# Point mutants of a minibinder against Ribonuclease P protein component 1

The target is Ribonuclease P protein component 1 from Nitrososphaerota.

Target sequence: MKEVLKKTMITPKNILSHELIGLSATIITSPQPTILGLSGTIIFETKNMLTLRTSAGPKKISKISAEKMRVLLPSSACFIRGPSLIGRPEDRVARTH

Starting binder sequence: GPKEEMEKLFDEMLEIIKASKKEEKYFRKELKRIVKHPKKYRVILFADFAFGLERNAKAMGGVDEKELKKYRKVAKKLLEVLQ

Computed backbone of the complex, before any changes:
Amino acid sequence: MKEVLKKTMITPKNILSHELIGLSATIITSPQPTILGLSGTIIFETKNMLTLRTSAGPKKISKISAEKMRVLLPSSACFIRGPSLIGRPEDRVARTH
Amino acid sequence: GPKEEMEKLFDEMLEIIKASKKEEKYFRKELKRIVKHPKKYRVILFADFAFGLERNAKAMGGVDEKELKKYRKVAKKLLEVLQ
């Protein structure tokens, strides 16, 4: 387990090719004011949507609406444009490995 | 068979991390998609996924390090089944 985890360590350079479940995310920029500043743990991902577990419960947001997200990594933070995440999570991960 | 063993081990993983029924449904869908990939990708995809499930459990709280060590052992067994 540890050996495989070290091979697949998430970095800002490779985050688009990693499983995002369990990462903390905050919506920094969005055309939808209702999700601006929304923060939570990513618990599910589909082709077009993310589900965040927030203090107010699960919130489903479109990847396109999350124009800029801050995602926390173990020793850093990373900014991701939601449109760059379009596609099924397993297909994004498989494409780069 | 290997499919039944995989499902049993995954059930154990979900039980240890105390996943909710809604989350179990999502996570099981992800596992089903991972196993459809060729063997050379399954190991990497599953390892990444298992790490994600551990991150989610830590974020929820309620799972201690003893339980997480048990989770990792079960996840390692499942990884071996996928090879």

All structures and outcomes described here are computed, and none rests on a binding measurement.

## A59Q

In terms of predicted binding, A59Q makes the binder far inferior to the starting sequence, which serves as the initial working design. Ala59, in binder helix 3, only grazes target Thr41 and Arg53. The glutamine mutant cannot be placed reliably on the target, possibly because there is little room for a longer side chain. Alanine stays.

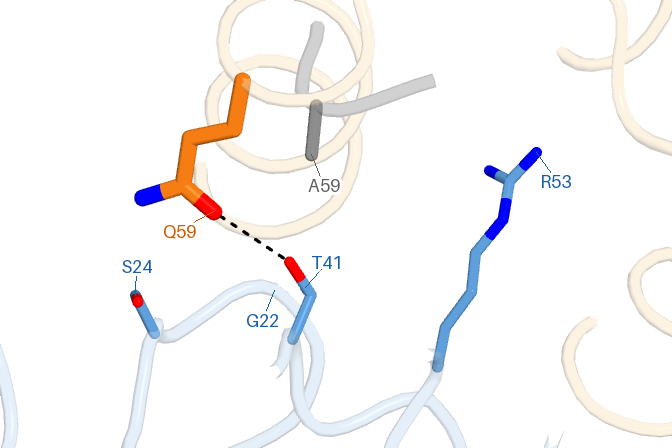
A59Q near target Gly22, Ser24, Thr41 and Arg53, with the old side chain in gray, the new one in orange and target residues in blue. These views use one predicted model apiece and draw its polar contacts as dashes; only those that persist from model to model count as bonds in the text.

## L53W

Mutant L53W is classified as strongly affinity-reducing in the prediction. Leu53 of helix 3 makes marginal contact with target Ile21, and tryptophan leaves the complex without a dependable model. The bulky indole may crowd the interface or the binder's own helices, so leucine is retained.

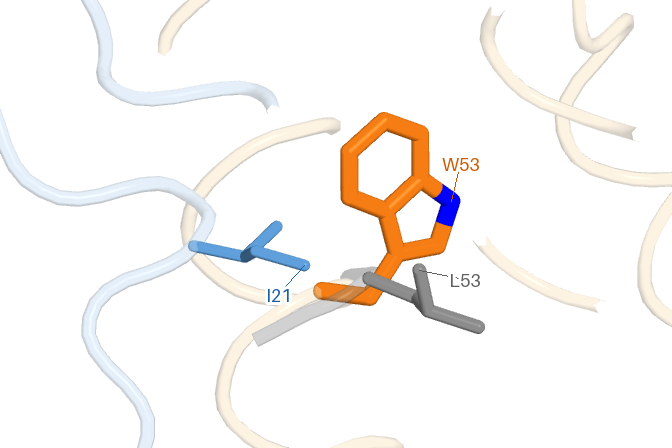
L53W beside target Ile21, with the mutant overlaid on the working design's pose.

## F49N

The modelled effect of F49N is a large impairment. Phe49 of helix 3 rests against target Ile21, whereas the asparagine mutant has no convincing binding mode. A small polar amide is presumably a poor substitute for an aromatic ring beside this aliphatic residue. The mutation is discarded.

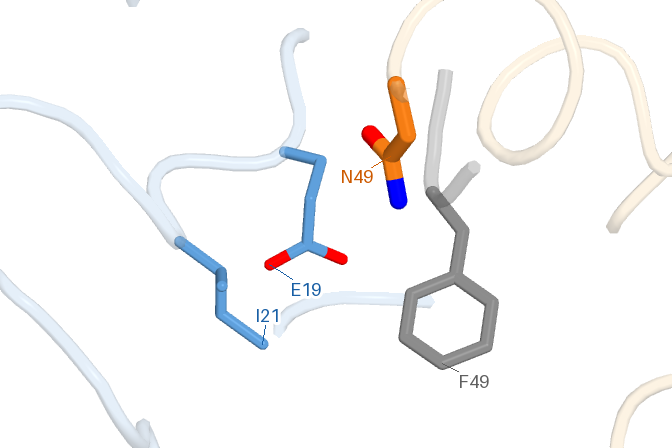
F49N near target Glu19 and Ile21, with the mutant overlaid on the working design's pose.

## E23D

For binding the target, E23D is expected to be far inferior to the working design. Glu23, in helix 2, forms a salt bridge with target Arg53; with aspartate, the binder's placement is uncertain. Since the charge is conserved, the shorter reach or lower helix propensity of aspartate may be responsible. Glutamate is kept.

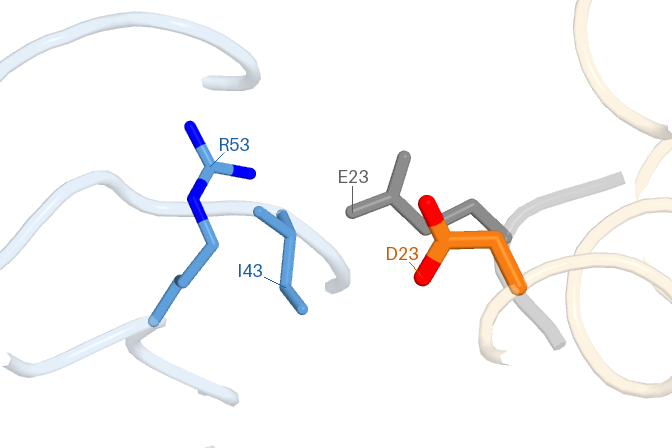
E23D near target Ile43 and Arg53, with the mutant overlaid on the working design's pose.

## R55L

The prediction classes R55L as strongly affinity-reducing. Arg55 of helix 3 hydrogen-bonds to the backbone of target Glu19 and Ile21 and lies along target Gly22 and Leu23. A leucine side chain cannot donate hydrogen bonds, which plausibly explains why no reliable complex emerges. Arginine remains.

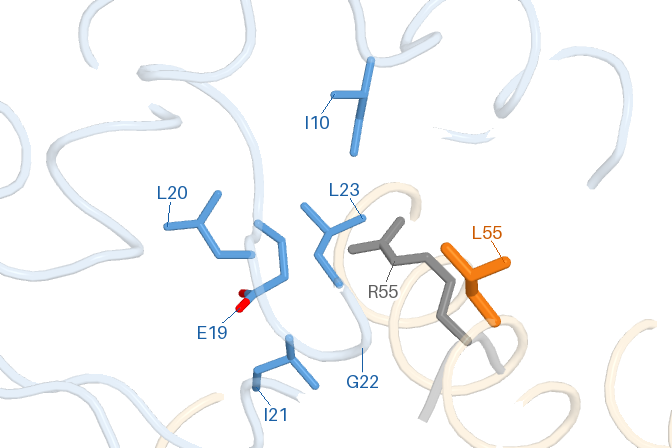
R55L near target Ile10 and the stretch from Glu19 to Leu23, with the mutant overlaid on the working design's pose.

## Y41K

On this target, Y41K is a predicted improvement. Tyr41 of helix 3 brushes target Ala94 and His97, and lysine keeps only the faint contact with Ala94. These contacts do not explain the gain, although a flexible, charged side chain may suit the edge of the interface. Y41K enters the working design.

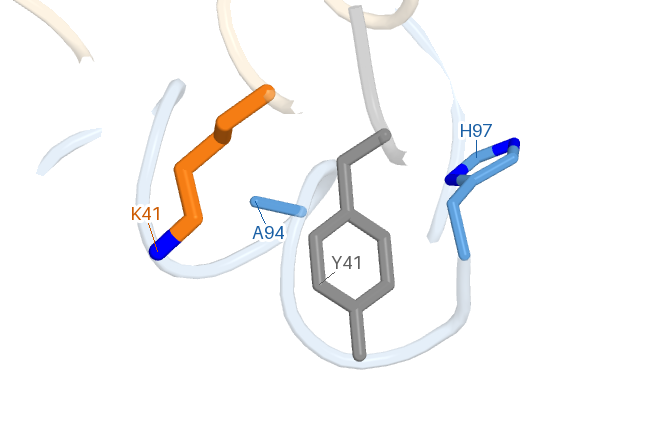
Y41K beside target Ala94 and His97.

## M60K

In computed binding, M60K makes the binder superior to the working design. Met60 of helix 3 lies against target Arg53, and lysine does the same despite sharing its charge. The unchanged contact offers no clear explanation; perhaps the lysine methylenes stand in for methionine while the amine reaches solvent. M60K is carried forward with Y41K.

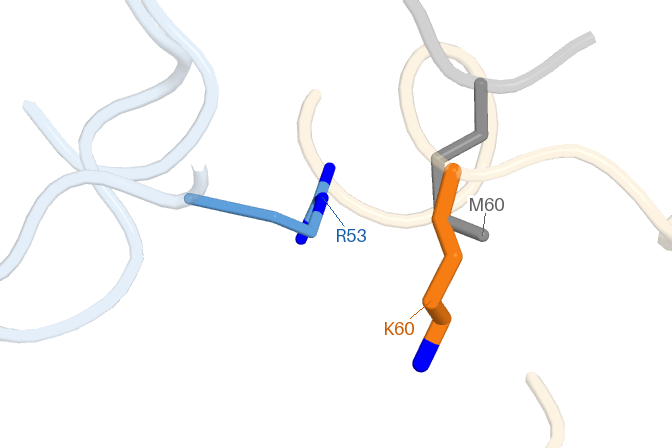
M60K beside target Arg53.

## K60D

Mutant K60D is predicted to be strongly affinity-reducing. Binder Lys60 leans on target Arg53, and although aspartate offers a complementary charge, it yields no trustworthy pose. Methionine and lysine are both long and favor helices, which suggests that these properties matter more here than charge pairing. Lysine stays.

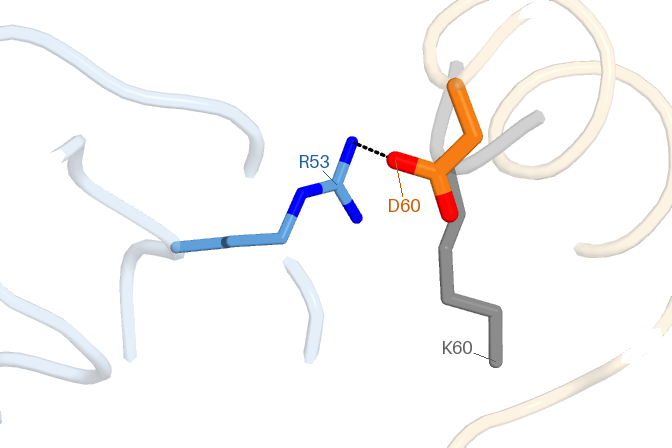
K60D beside target Arg53.

## Y26D

A large impairment is the expected result of Y26D. Tyr26 of helix 2 sits against target Phe44, and the aspartate mutant cannot be positioned with confidence. The likely cause is the exchange of an aromatic partner for a short carboxylate, which is costly to bury against a phenyl ring. Tyrosine is retained.

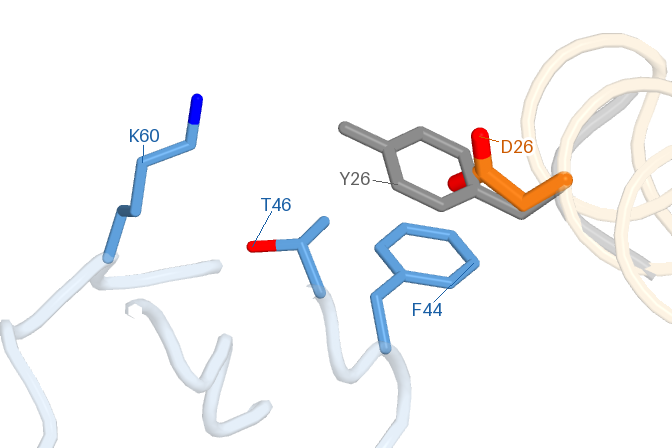
Y26D near target Phe44, Thr46 and Lys60, with the mutant overlaid on the working design's pose.

## D48H

As modelled, D48H makes the binder inferior to the working design. Asp48 of helix 3 contacts target Thr8, His18 and Glu19, hydrogen-bonding to His18 and to the Glu19 backbone. Histidine touches target His18 and Val93 but makes neither bond, a plausible source of the decline.

Contacts also shift along helix 2. Binder Lys22, Glu23 and Phe27 leave target Phe44 as binder Lys29 meets it, and binder Tyr26 reaches target Ile43 and Thr51. The mutation is not adopted.

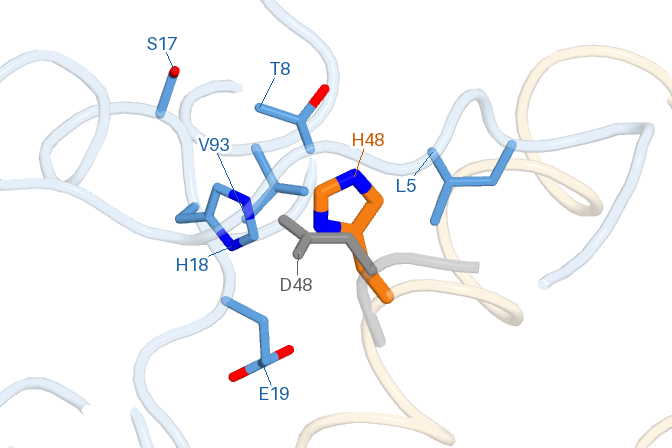
D48H among target Leu5, Thr8, Ser17, His18, Glu19 and Val93.

## D48T

The computed classification of D48T is affinity-reducing. Of the target contacts made by binder Asp48, threonine retains only Thr8, losing the hydrogen bonds to His18 and the Glu19 backbone. A new contact between binder Leu45 and target Glu90 apparently does not compensate. As with histidine, the missing polar interactions are the likely cost, and aspartate stays.

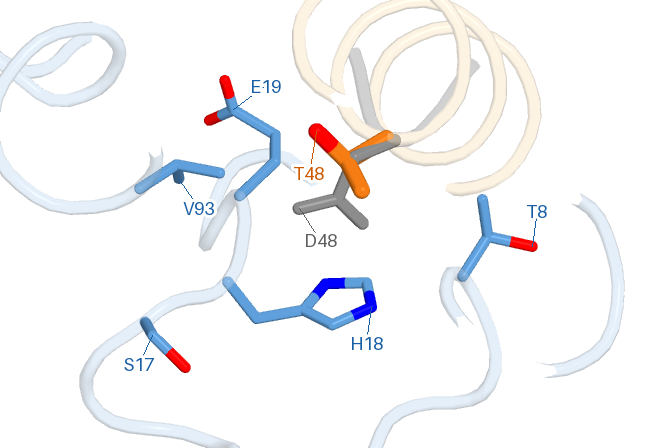
D48T among target Thr8, Ser17, His18, Glu19 and Val93.

## E30Y

Against this target, E30Y is a predicted impairment. Glu30 of helix 2 touches target Pro89 and sits close to the like charges of target Glu19 and Glu90. Tyrosine removes that repulsion, hydrogen-bonds to Glu19 and lies against Pro89 and Glu90, while binder Leu45 also reaches Glu90. These changes look favorable and do not account for the result. The mutation is set aside.

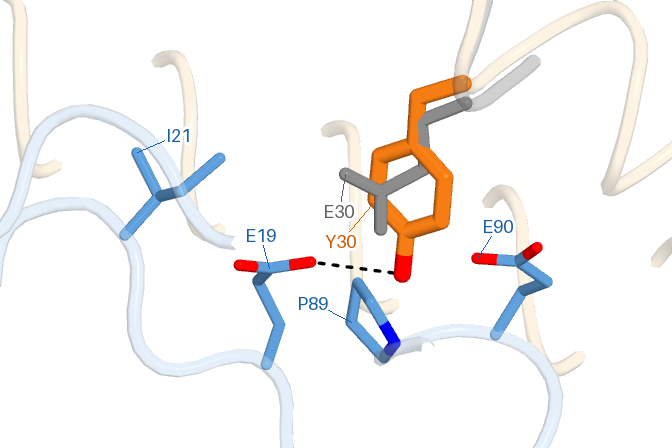
E30Y near target Glu19, Ile21, Pro89 and Glu90.

## N56E

In expected binding, N56E leaves the binder far inferior to the working design. Asn56 of helix 3 contacts target Ile21 and hydrogen-bonds to target Arg53. Glutamate could in principle pair with that arginine, yet it gives no well-defined complex. A longer, charged side chain may fit poorly beside the nonpolar isoleucine. Asparagine is kept.

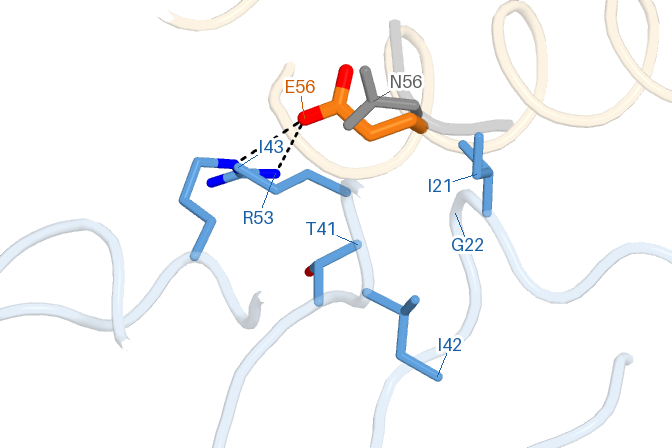
N56E near target Ile21, Gly22, Thr41, Ile43 and Arg53.

## R55V

By prediction, R55V falls in the strongly affinity-reducing class. Valine touches target Ile21 and Gly22, but the hydrogen bonds from binder Arg55 to the target backbone are gone, and the binder adopts a different pose. Together with R55L, this suggests that nonpolar contact cannot replace the anchoring provided by arginine, which is retained.

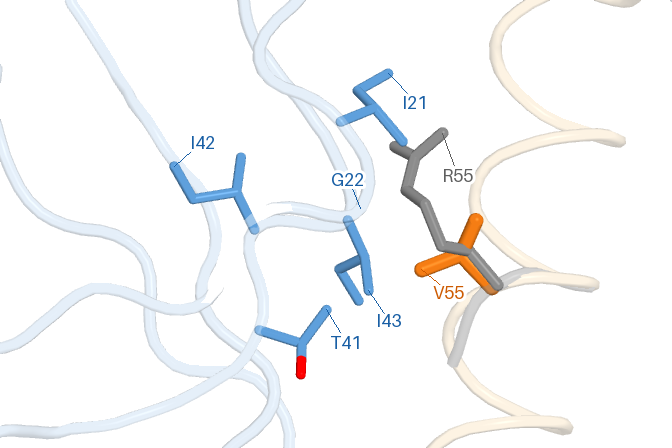
R55V near target Ile21, Gly22, Thr41, Ile42 and Ile43, with the working design overlaid on the mutant's pose.

## A59L

The computed outcome of A59L is a large impairment. Binder Ala59 lies just within reach of target Thr41 and Arg53, and leucine in its place produces no credible docking arrangement. Polar glutamine and nonpolar leucine fare alike, pointing to size as the probable limitation. Alanine remains.

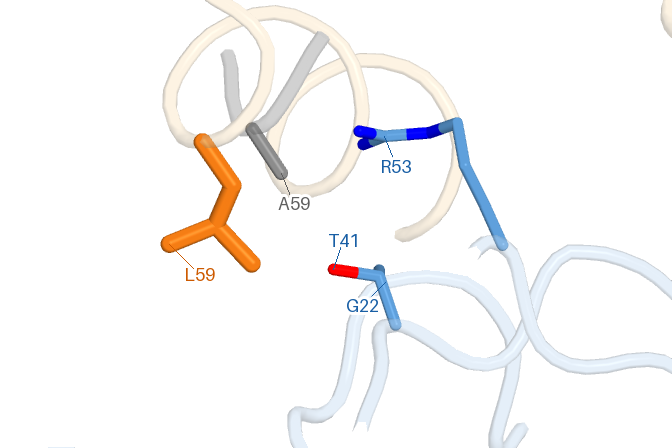
A59L near target Gly22, Thr41 and Arg53.

## K22L

With K22L, predicted binding is far inferior to that of the working design. Lys22 of helix 2 lies against target Phe44. Leucine might seem a natural partner for that ring, but the mutant's position on the target is unresolved. The contacts do not explain so large a loss, and lysine stays.

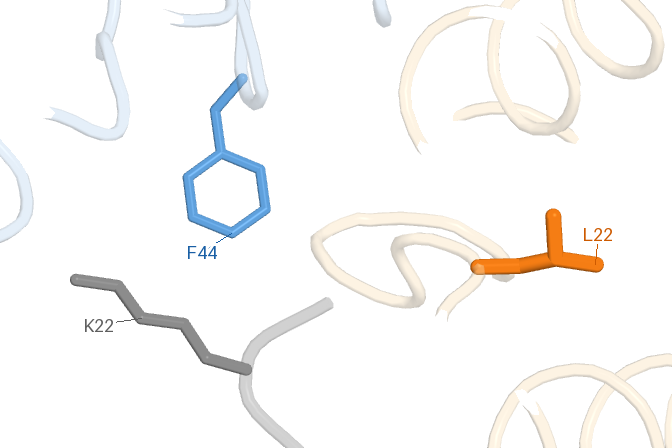
K22L beside target Phe44, with the mutant overlaid on the working design's pose.

## E30R

Mutant E30R is classified as strongly affinity-enhancing in the prediction. Where binder Glu30 faces the like charges of target Glu19 and Glu90, arginine forms salt bridges with both and rests against target Pro89 and Glu90. Since neutral tyrosine fares worse than glutamate, the gain probably comes from the positive charge and not simply from removing the acid.

Binder Tyr26 also gains contact with target Ile21 and Glu45, including a hydrogen bond to the Glu45 backbone. In exchange, binder Phe27 leaves target Ile21 and Phe44, and binder Arg33 loses its salt bridge with target Glu90. E30R joins the working design.

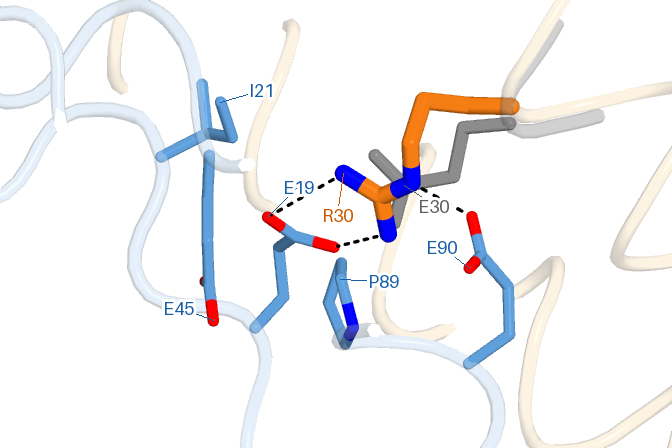
E30R near target Glu19, Ile21, Glu45, Pro89 and Glu90.

## D48S

On the target, D48S is predicted to make little difference. Serine keeps the hydrogen bond that binder Asp48 makes to the target Glu19 backbone but loses the bond to target His18. Elsewhere, binder His37 gains a hydrogen bond to target Asp91, binder Lys41 bonds to the backbone of target His97, and binder Ala47 leaves target Leu5.

Histidine and threonine both lose the Glu19 bond, so it may be the essential one, although those mutants also lack E30R. The working design keeps aspartate.

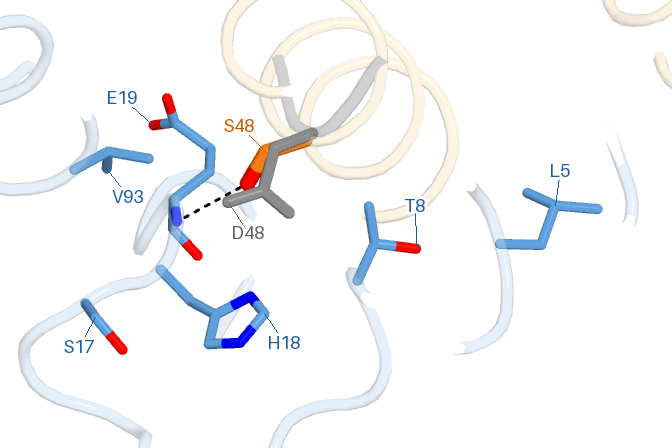
D48S among target Leu5, Thr8, Ser17, His18, Glu19 and Val93.

## I34T

In modelled binding, I34T is on par with the working design. Isoleucine and threonine at this helix 2 position both only skim target Glu90. Binder His37 gains a hydrogen bond to target Asp91, and binder Ile44 and Phe51 reach target Lys7 and Thr8, respectively, while binder Ala47 and Asn56 part from target Leu5 and Ile21. These shifts appear to balance, and isoleucine stays.

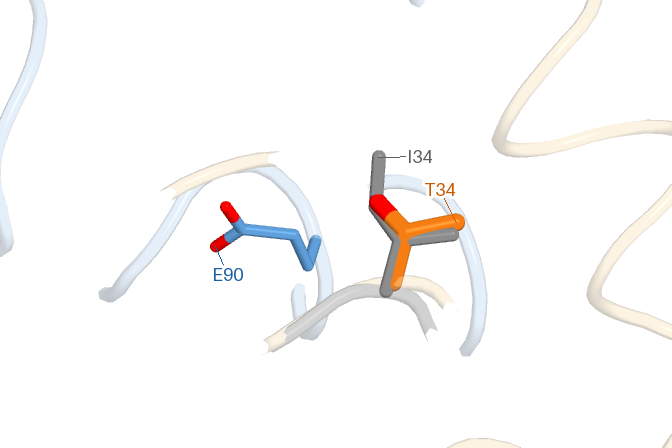
I34T beside target Glu90.

## E30R+Y41K+M60K

The best design in the series carries E30R+Y41K+M60K. It is predicted to bind far better than the starting sequence, and its interface is modelled with confidence.

Final binder sequence: GPKEEMEKLFDEMLEIIKASKKEEKYFRKRLKRIVKHPKKKRVILFADFAFGLERNAKAKGGVDEKELKKYRKVAKKLLEVLQ

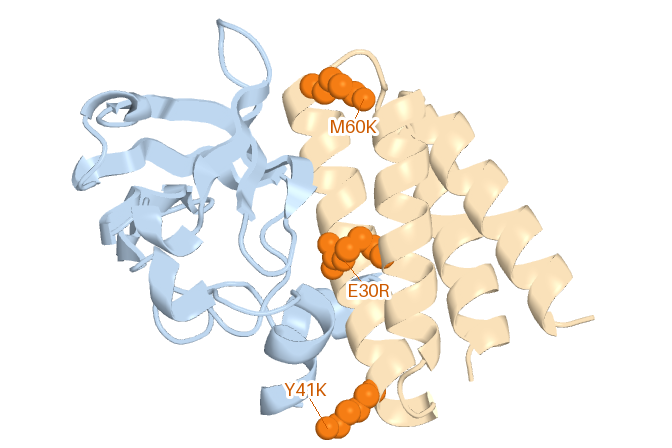
The final complex, with the target in pale blue, the binder in pale orange and the side chains of E30R+Y41K+M60K as orange spheres.

The predictions favor an interface carried by binder helices 2 and 3. On helix 2, the largest gain comes from arginine at position 30, pairing with target Glu19 and Glu90. The aromatic Tyr26 is favored against target Phe44, together with binder Lys22 and Glu23, while position 34 accepts isoleucine or threonine.

On helix 3, the models favor side chains that hydrogen-bond to the target backbone: arginine at 55 for target Glu19 and Ile21, and aspartate or serine at 48 for Glu19. Near target Arg53, they prefer neutral asparagine at 56, small alanine at 59 and long lysine at 60. Lysine is also preferred at 41. Binder Phe49 and Leu53 appear worth keeping even though neither is a main contact in the final model.

The predictions argue against added bulk at binder positions 53 and 59, aliphatic replacements at 22 and 55, short polar residues in place of the rings at 26 and 49, histidine or threonine at 48, aspartate at 23, and glutamate or tyrosine at 30. Opposite charge alone is an unreliable guide: it appears to help greatly at position 30, but an acid at 56 or 60, beside target Arg53, sharply reduces predicted binding.